# Editing a minibinder against a bacterial DNA-binding protein

Target, a bacterial DNA-binding protein: MPQKNQPAIADALNALLADSFALYLKTKNYHWHVQGPHFRSLHLLFDEQAAQILATTDLIAERVRKNGATTLRSIGDIGRHQSIKDDDKAGVDADTMVRTLAKDNETLLERLHEAKDAAEADGDIATSGLVDGWADETQQRIWFLKATEGY

Starting minibinder: SDEEEEEEGFFTEEEWREFRELMRLLREAYKEGNYEKMQEILETYAGKGGDFLEDFFEMMMRAIEKMQQ

Here is the predicted structure of the unmutated complex.
Amino acid sequence: MPQKNQPAIADALNALLADSFALYLKTKNYHWHVQGPHFRSLHLLFDEQAAQILATTDLIAERVRKNGATTLRSIGDIGRHQSIKDDDKAGVDADTMVRTLAKDNETLLERLHEAKDAAEADGDIATSGLVDGWADETQQRIWFLKATEGY
Amino acid sequence: SDEEEEEEGFFTEEEWREFRELMRLLREAYKEGNYEKMQEILETYAGKGGDFLEDFFEMMMRAIEKMQQ
Repeated sequence: MPQKNQPAIADALNALLADSFALYLKTKNYHWHVQGPHFRSLHLLFDEQAAQILATTDLIAERVRKNGATTLRSIGDIGRHQSIKDDDKAGVDADTMVRTLAKDNETLLERLHEAKDAAEADGDIATSGLVDGWADETQQRIWFLKATEGY
Repeated sequence: SDEEEEEEGFFTEEEWREFRELMRLLREAYKEGNYEKMQEILETYAGKGGDFLEDFFEMMMRAIEKMQQ
């Protein structure tokens, strides 16, 4: 049975999980819809980045469970916990997509810093180590996105 | 037409595989902070006739030059 009072690390990881799912879907949305003279490059890049983000989600959720807490159960739960904004607009141009994803990955990096702080405070060295890798991957995604800005 | 994508012609399975490998190598070099190695990787792929990635190569080379300034 899940506990009523969950550790702070569980709250941080669940926020990270929600934003990871939200960003995954938003990156796929842009992968599906991107157009313009740089279509080929961005179509490939967005799909590769979305796959990278999706691959973290099981590990994040399992760290919540390994800390004795419950994690998100539904699309609705993701929506209630995410801080990254959905983008349902049609006709978003490619440069806007790139700049928005770069900003959203910066938001995900904020969630990762919060998770790092909570893991360190709790002495959860396994979570702390995983967060280091995820933060590095997120910084890499930001770099590649910013490389395409204004191009 | 190609074997994987019909008339819409996005990318073949081989082209996707090549891009993923390029990204793996670029990310490893980036993690090391080795921008010169990133340039070598990009030049190697361009030299192998990776014409479908020409736009990506130009973007990345420009970005690496900016980081070195």

All structures here were computed, so every effect on binding is a prediction rather than a measurement.

## The binder's loop and helix 2

The first design combined F10W, F11S, W16E and R27E. On the target, the binder's Phe10 had touched Phe39, Phe11 and Trp16 had shared His43 and Leu44, and Arg27 had formed a salt bridge with Glu48. Computed binding was far weaker than for the starting design, which remained the template for further edits. No reliable pose emerged, leaving the cause unresolved.

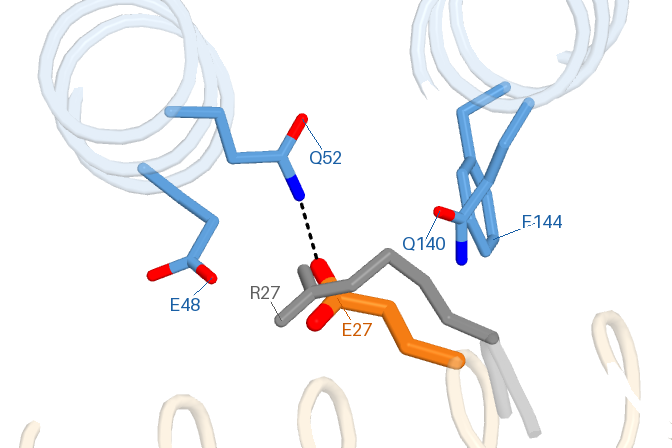
R27E near target Glu48 and Gln140, with the old side chain gray, the new one orange and target residues blue. These views use one predicted model apiece and draw its polar contacts as dashes; the description keeps to bonds found in a majority of the models.

R27S alone replaced the helix 2 arginine that paired with target Glu48 and lay against Gln140. The variant was predicted to lose affinity. Serine hydrogen-bonded to Gln140, but this short, neutral side chain apparently could not make up for the salt bridge.

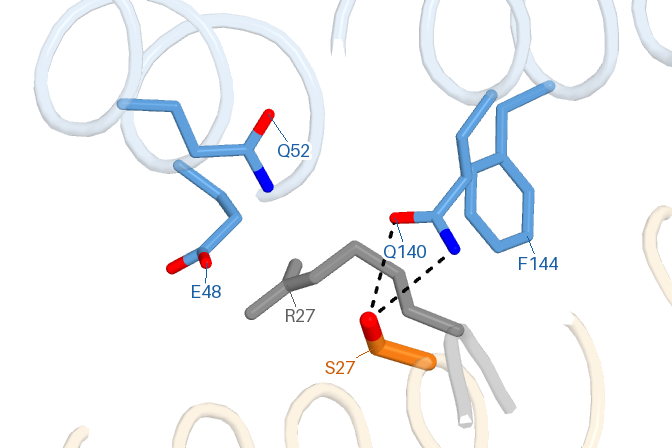
R27S near target Glu48 and Gln140.

F11W and W16Q changed the aromatics over target His43 and Leu44, of which Trp16 also reached target His31 and Asp47. According to the prediction, this design bound worse than the template. Trp11 kept the old contacts and added a hydrogen bond to His43, whereas Gln16 found no stable partner, suggesting that losing the broad ring at 16 outweighed any gain.

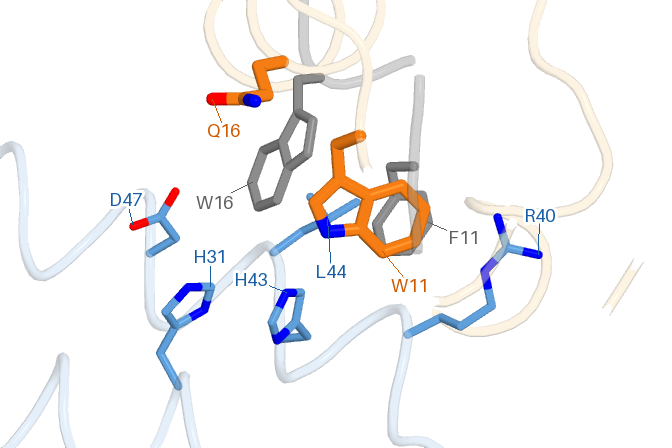
F11W and W16Q among target His31, Arg40, His43, Leu44 and Asp47.

## Helix 4 and its neighbors

E15Q changed a helix 2 residue with no lasting target contact, while M60I changed a helix 4 residue resting on target Phe144 and Ala147. Per the model, the pair probably boosted affinity, and both edits entered the template. Gln15 stayed unengaged, and Ile60 lay against target Trp143 and Phe144. A branched hydrophobe may suit those rings, although neither edit was tested alone.

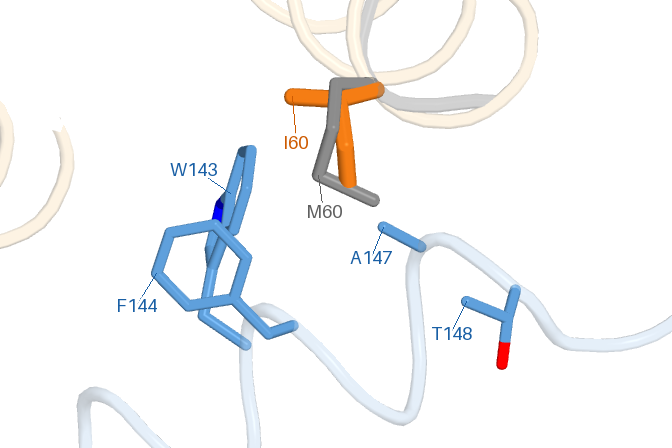
M60I beside target Trp143, Phe144 and Ala147.

Next came F11M, R27K, Y30F and E58Y. The old residues' target partners included, respectively, Arg40 and His43, Glu48, Trp143, and Tyr151. Predicted engagement of the target waned sharply. Lys27 kept the salt bridge and Phe30 its packing, but Met11 reached only target Leu44, Tyr58 made no hydrogen bond to Tyr151, and binder Phe10 and Trp16 lost contacts. A loosened aromatic cluster was one plausible cause.

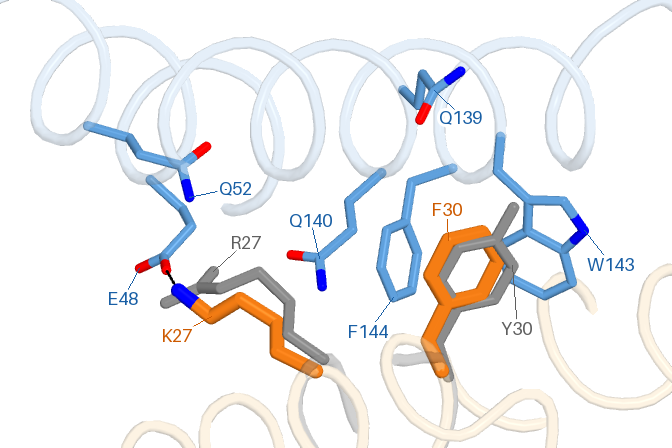
R27K and Y30F near target Glu48, Gln140 and Trp143.

W16E, R27Q, E58P and M59S replaced the ring over target His43, the partner of target Glu48, and both a polar and a packing contact with target Tyr151. The computation gave much weaker binding and no dependable pose. Proline can disrupt a helix, but its effect could not be separated from the others.

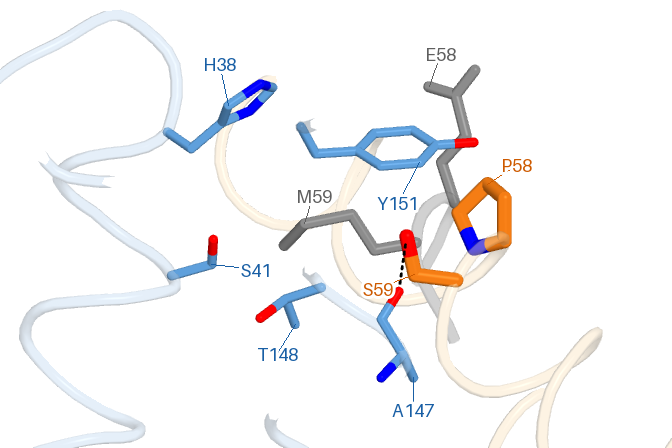
M59S and E58P near target His38, Thr148 and Tyr151.

M67E changed a helix 4 methionine that only grazed target Trp143. This variant was expected to gain affinity and became the template. Glu67 leaned on Trp143 and hydrogen-bonded to it, although binder Ile64 eased away from the ring. Tryptophan's ring NH can donate a hydrogen bond to a carboxylate, which probably explained the gain.

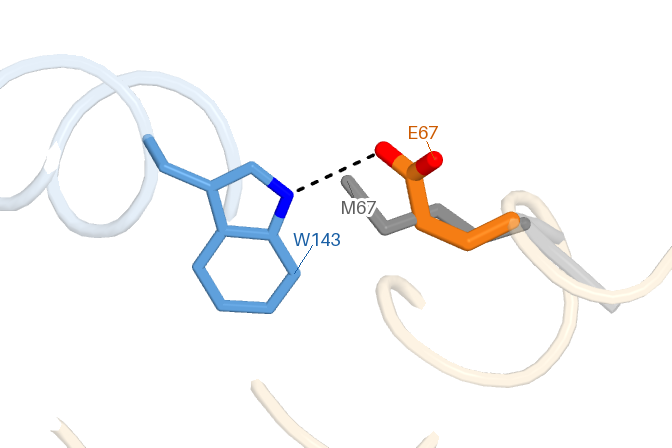
M67E beside target Trp143.

## Packing around target Leu44 and Phe144

M23F altered a helix 2 residue lying among target Leu45, Glu48 and Phe144. The variant was predicted to bind far worse than the template. Phe23 kept those neighbors, but binder Trp16 lost target His31, and binder Phe19 lost Glu48. The rigid ring may have disturbed a fit that flexible methionine allowed.

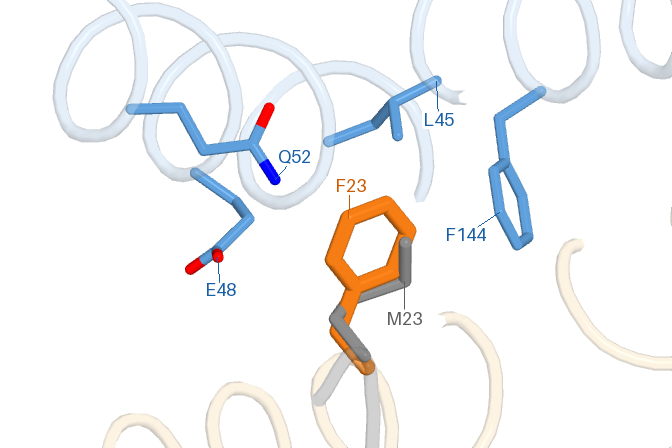
M23F among target Leu45, Glu48 and Phe144.

F11S replaced the loop ring that covered target Arg40, His43 and Leu44. In the model, it probably lowered affinity greatly. Ser11 held no lasting contact, and binder Asp55 lost its hydrogen bond to target Ser41. The ring thus appeared to anchor the loop and help seat helix 4.

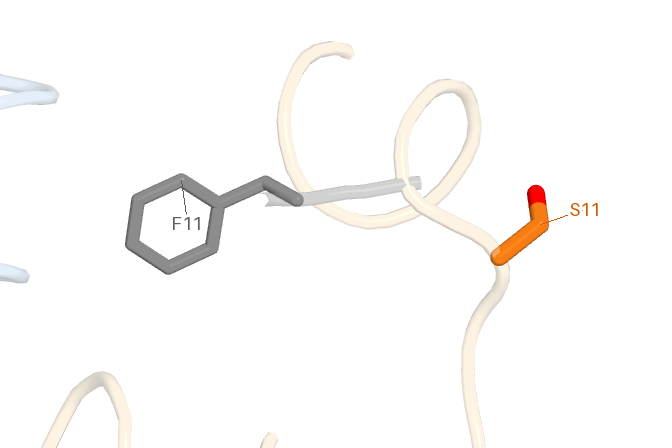
F11S, with the old binder laid onto the new pose and no target residue close enough to draw.

Y30F and M59N changed a tyrosine against target Gln140 and Trp143 and a methionine spanning target His38, Ser41, Thr148 and Tyr151. Modeled engagement fell steeply. Phe30 preserved its contacts, but Asn59 retained only Tyr151, and binder Asp55 again lost its bond to Ser41. The shorter, polar residue at 59 was the likelier cause.

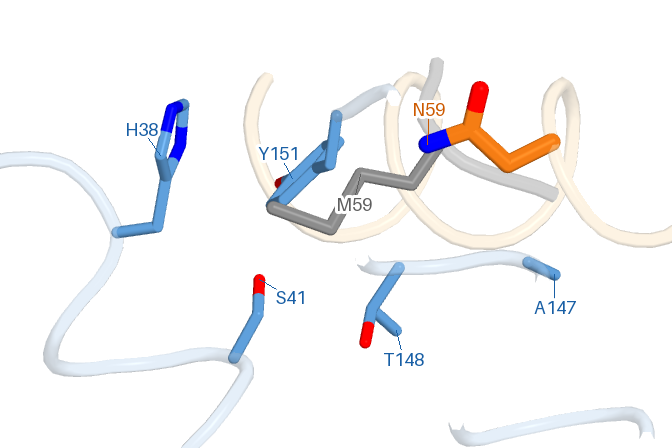
M59N near target His38, Ser41, Thr148 and Tyr151.

## Charged and aromatic contacts along helix 2

Y30F, K31R, E58A and I64V came together. Binder Tyr30 had rested on target Gln140 and Trp143, while the others only brushed the target: Lys31 at Asp136 and Gln140, Glu58 at Tyr151, and Ile64 at Trp143. Computed binding was tighter, and all four edits joined the template. Arg31 formed a salt bridge with Asp136 while the other three positions kept their contacts, making that bridge a plausible but unproven explanation.

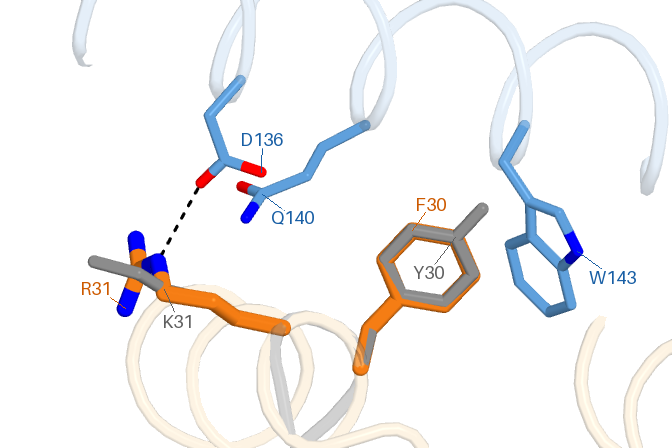
Y30F and K31R beside target Asp136, Gln140 and Trp143.

F11S, R27Q, N34D and K37R changed the ring over target Leu44, the partner of target Glu48, and two residues without stable target contacts. The variant was predicted to lose much affinity. Ser11 disengaged, Gln27 traded the salt bridge for a hydrogen bond to target Gln52, and the other two stayed unengaged. Given its earlier effect, F11S alone might have sufficed.

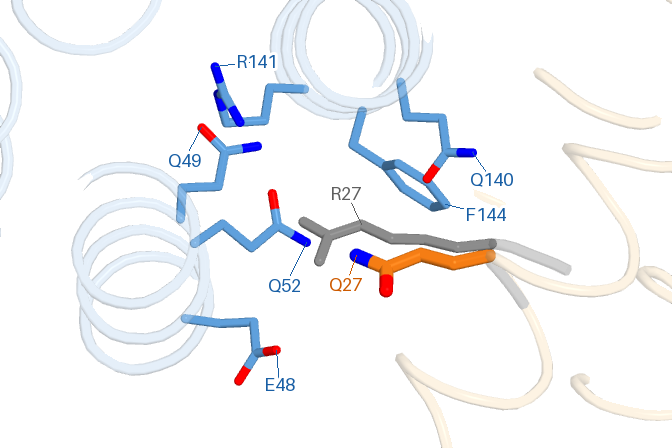
R27Q near target Glu48, Gln52 and Gln140.

W16E and R27E replaced residues whose target partners included Asp47 and Glu48, respectively. According to the prediction, this design bound far worse than the template. Glu16 only skimmed target Leu44, while Glu27 sat close to Glu48, though it hydrogen-bonded to target Gln52. Lost packing and repulsion between like charges probably both contributed.

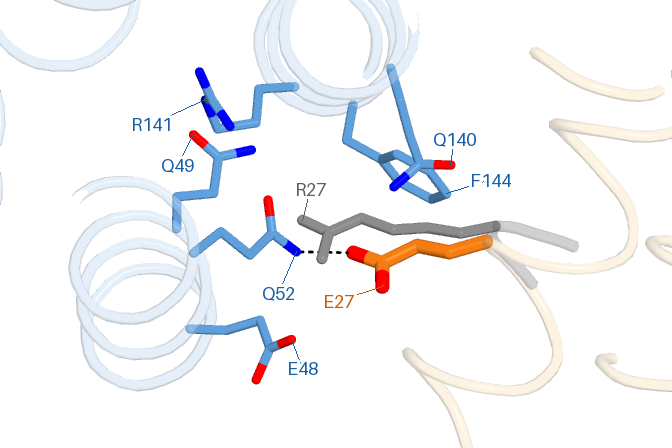
R27E near target Glu48, Gln52, Gln140 and Phe144.

F10Y and W16E changed the loop ring on target Phe39 and His43 and the tryptophan spanning target His31, His43, Leu44 and Asp47. Per the model, they probably lowered affinity. Tyr10 kept only His43, and Glu16 again just grazed Leu44. The loss was milder than in the preceding design, perhaps because binder Arg27 remained.

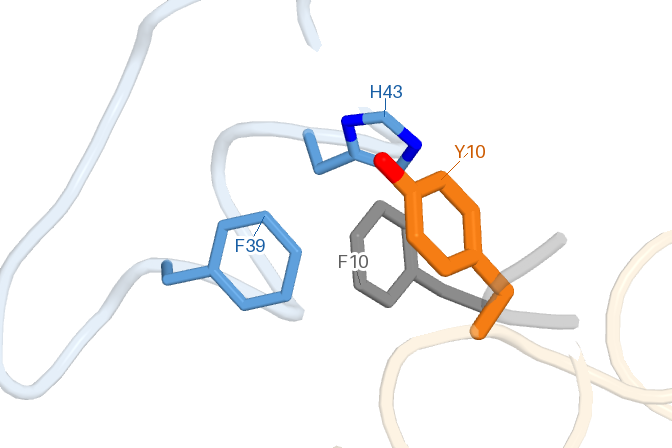
F10Y beside target Phe39 and His43.

## Across the face, from target His43 to Trp143

W16R, M38E, F56R and I60V spanned three helices. Binder Trp16 had covered target His43 and Leu44, Met38 and Ile60 had met target Trp143, and Phe56 had lain against target Ser41, bonding to it through the backbone. Predicted engagement dropped sharply, with no trustworthy pose to explain it. Placing three charges at hydrophobic positions may have been responsible.

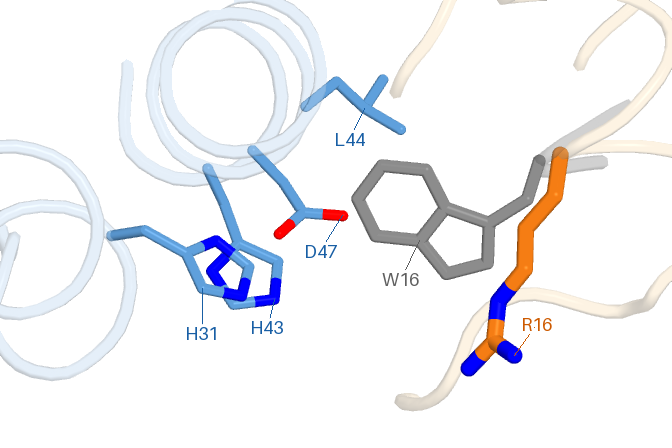
W16R near target His31, His43, Leu44 and Asp47, with the variant laid onto the earlier design's pose.

F10D, R20N, R27Y and A63W replaced residues that respectively touched target Phe39, brushed Asp47, paired with Glu48, and sat against Trp143 and Ala147. Computed binding was far weaker. Asp10 disengaged, Asn20 grazed Glu48, Tyr27 lay against target Gln139, Gln140 and Trp143, and Trp63 kept alanine's partners. The pose shifted, taking binder Phe11 off target Arg40 and His43, possibly through both lost anchors and added bulk.

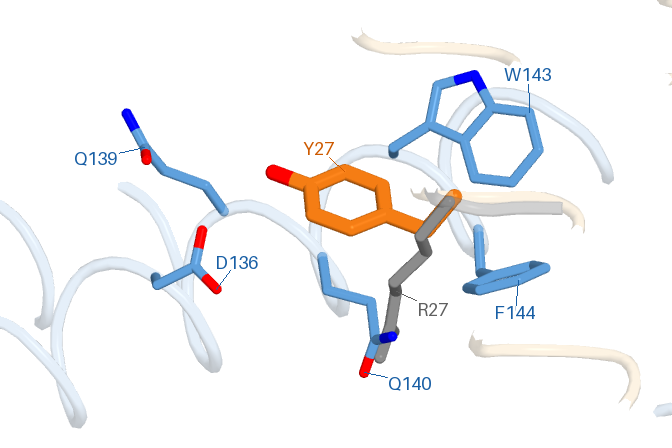
R27Y near target Gln139, Gln140 and Trp143, with the old binder laid onto the new pose.

## The whole interface

The best design carried E15Q, Y30F, K31R, E58A, M60I, I64V and M67E. It was predicted to bind far better than the start, with a confidently modeled interface.

Its sequence: SDEEEEEEGFFTEEQWREFRELMRLLREAFREGNYEKMQEILETYAGKGGDFLEDFFAMIMRAVEKEQQ

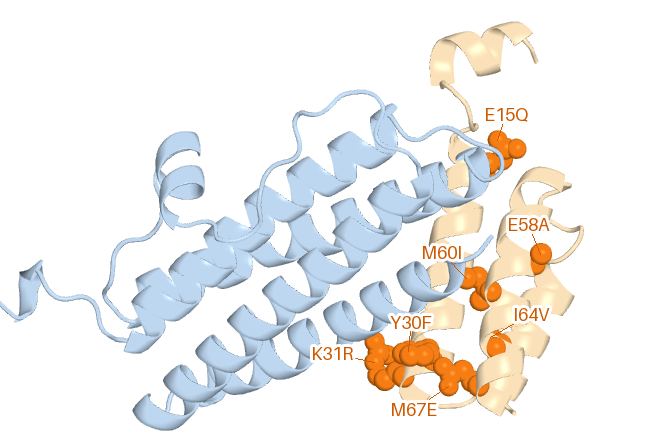
The final complex, with the target pale blue, the binder pale orange and side chains that differ from the start as orange spheres.

The predictions favored large aromatics at binder positions 11 and 16, over target His43 and Leu44, and flexible methionines at binder positions 23 and 59. They also favored a positive side chain at 27, facing target Glu48, and probably another at 31, facing target Asp136. Around target Trp143, the preferred binder offered a ring at 30, hydrophobic packing from Met38, Ile60 and Ala63, and a hydrogen-bond acceptor at 67.

The predictions argued against small or polar replacements for the aromatic anchors, phenylalanine at 23, short polar residues at 59, and removing or reversing the charge at 27. New hydrogen bonds did not rescue designs that gave up an anchor; the predicted gains came where the anchors stayed and contacts were added around them.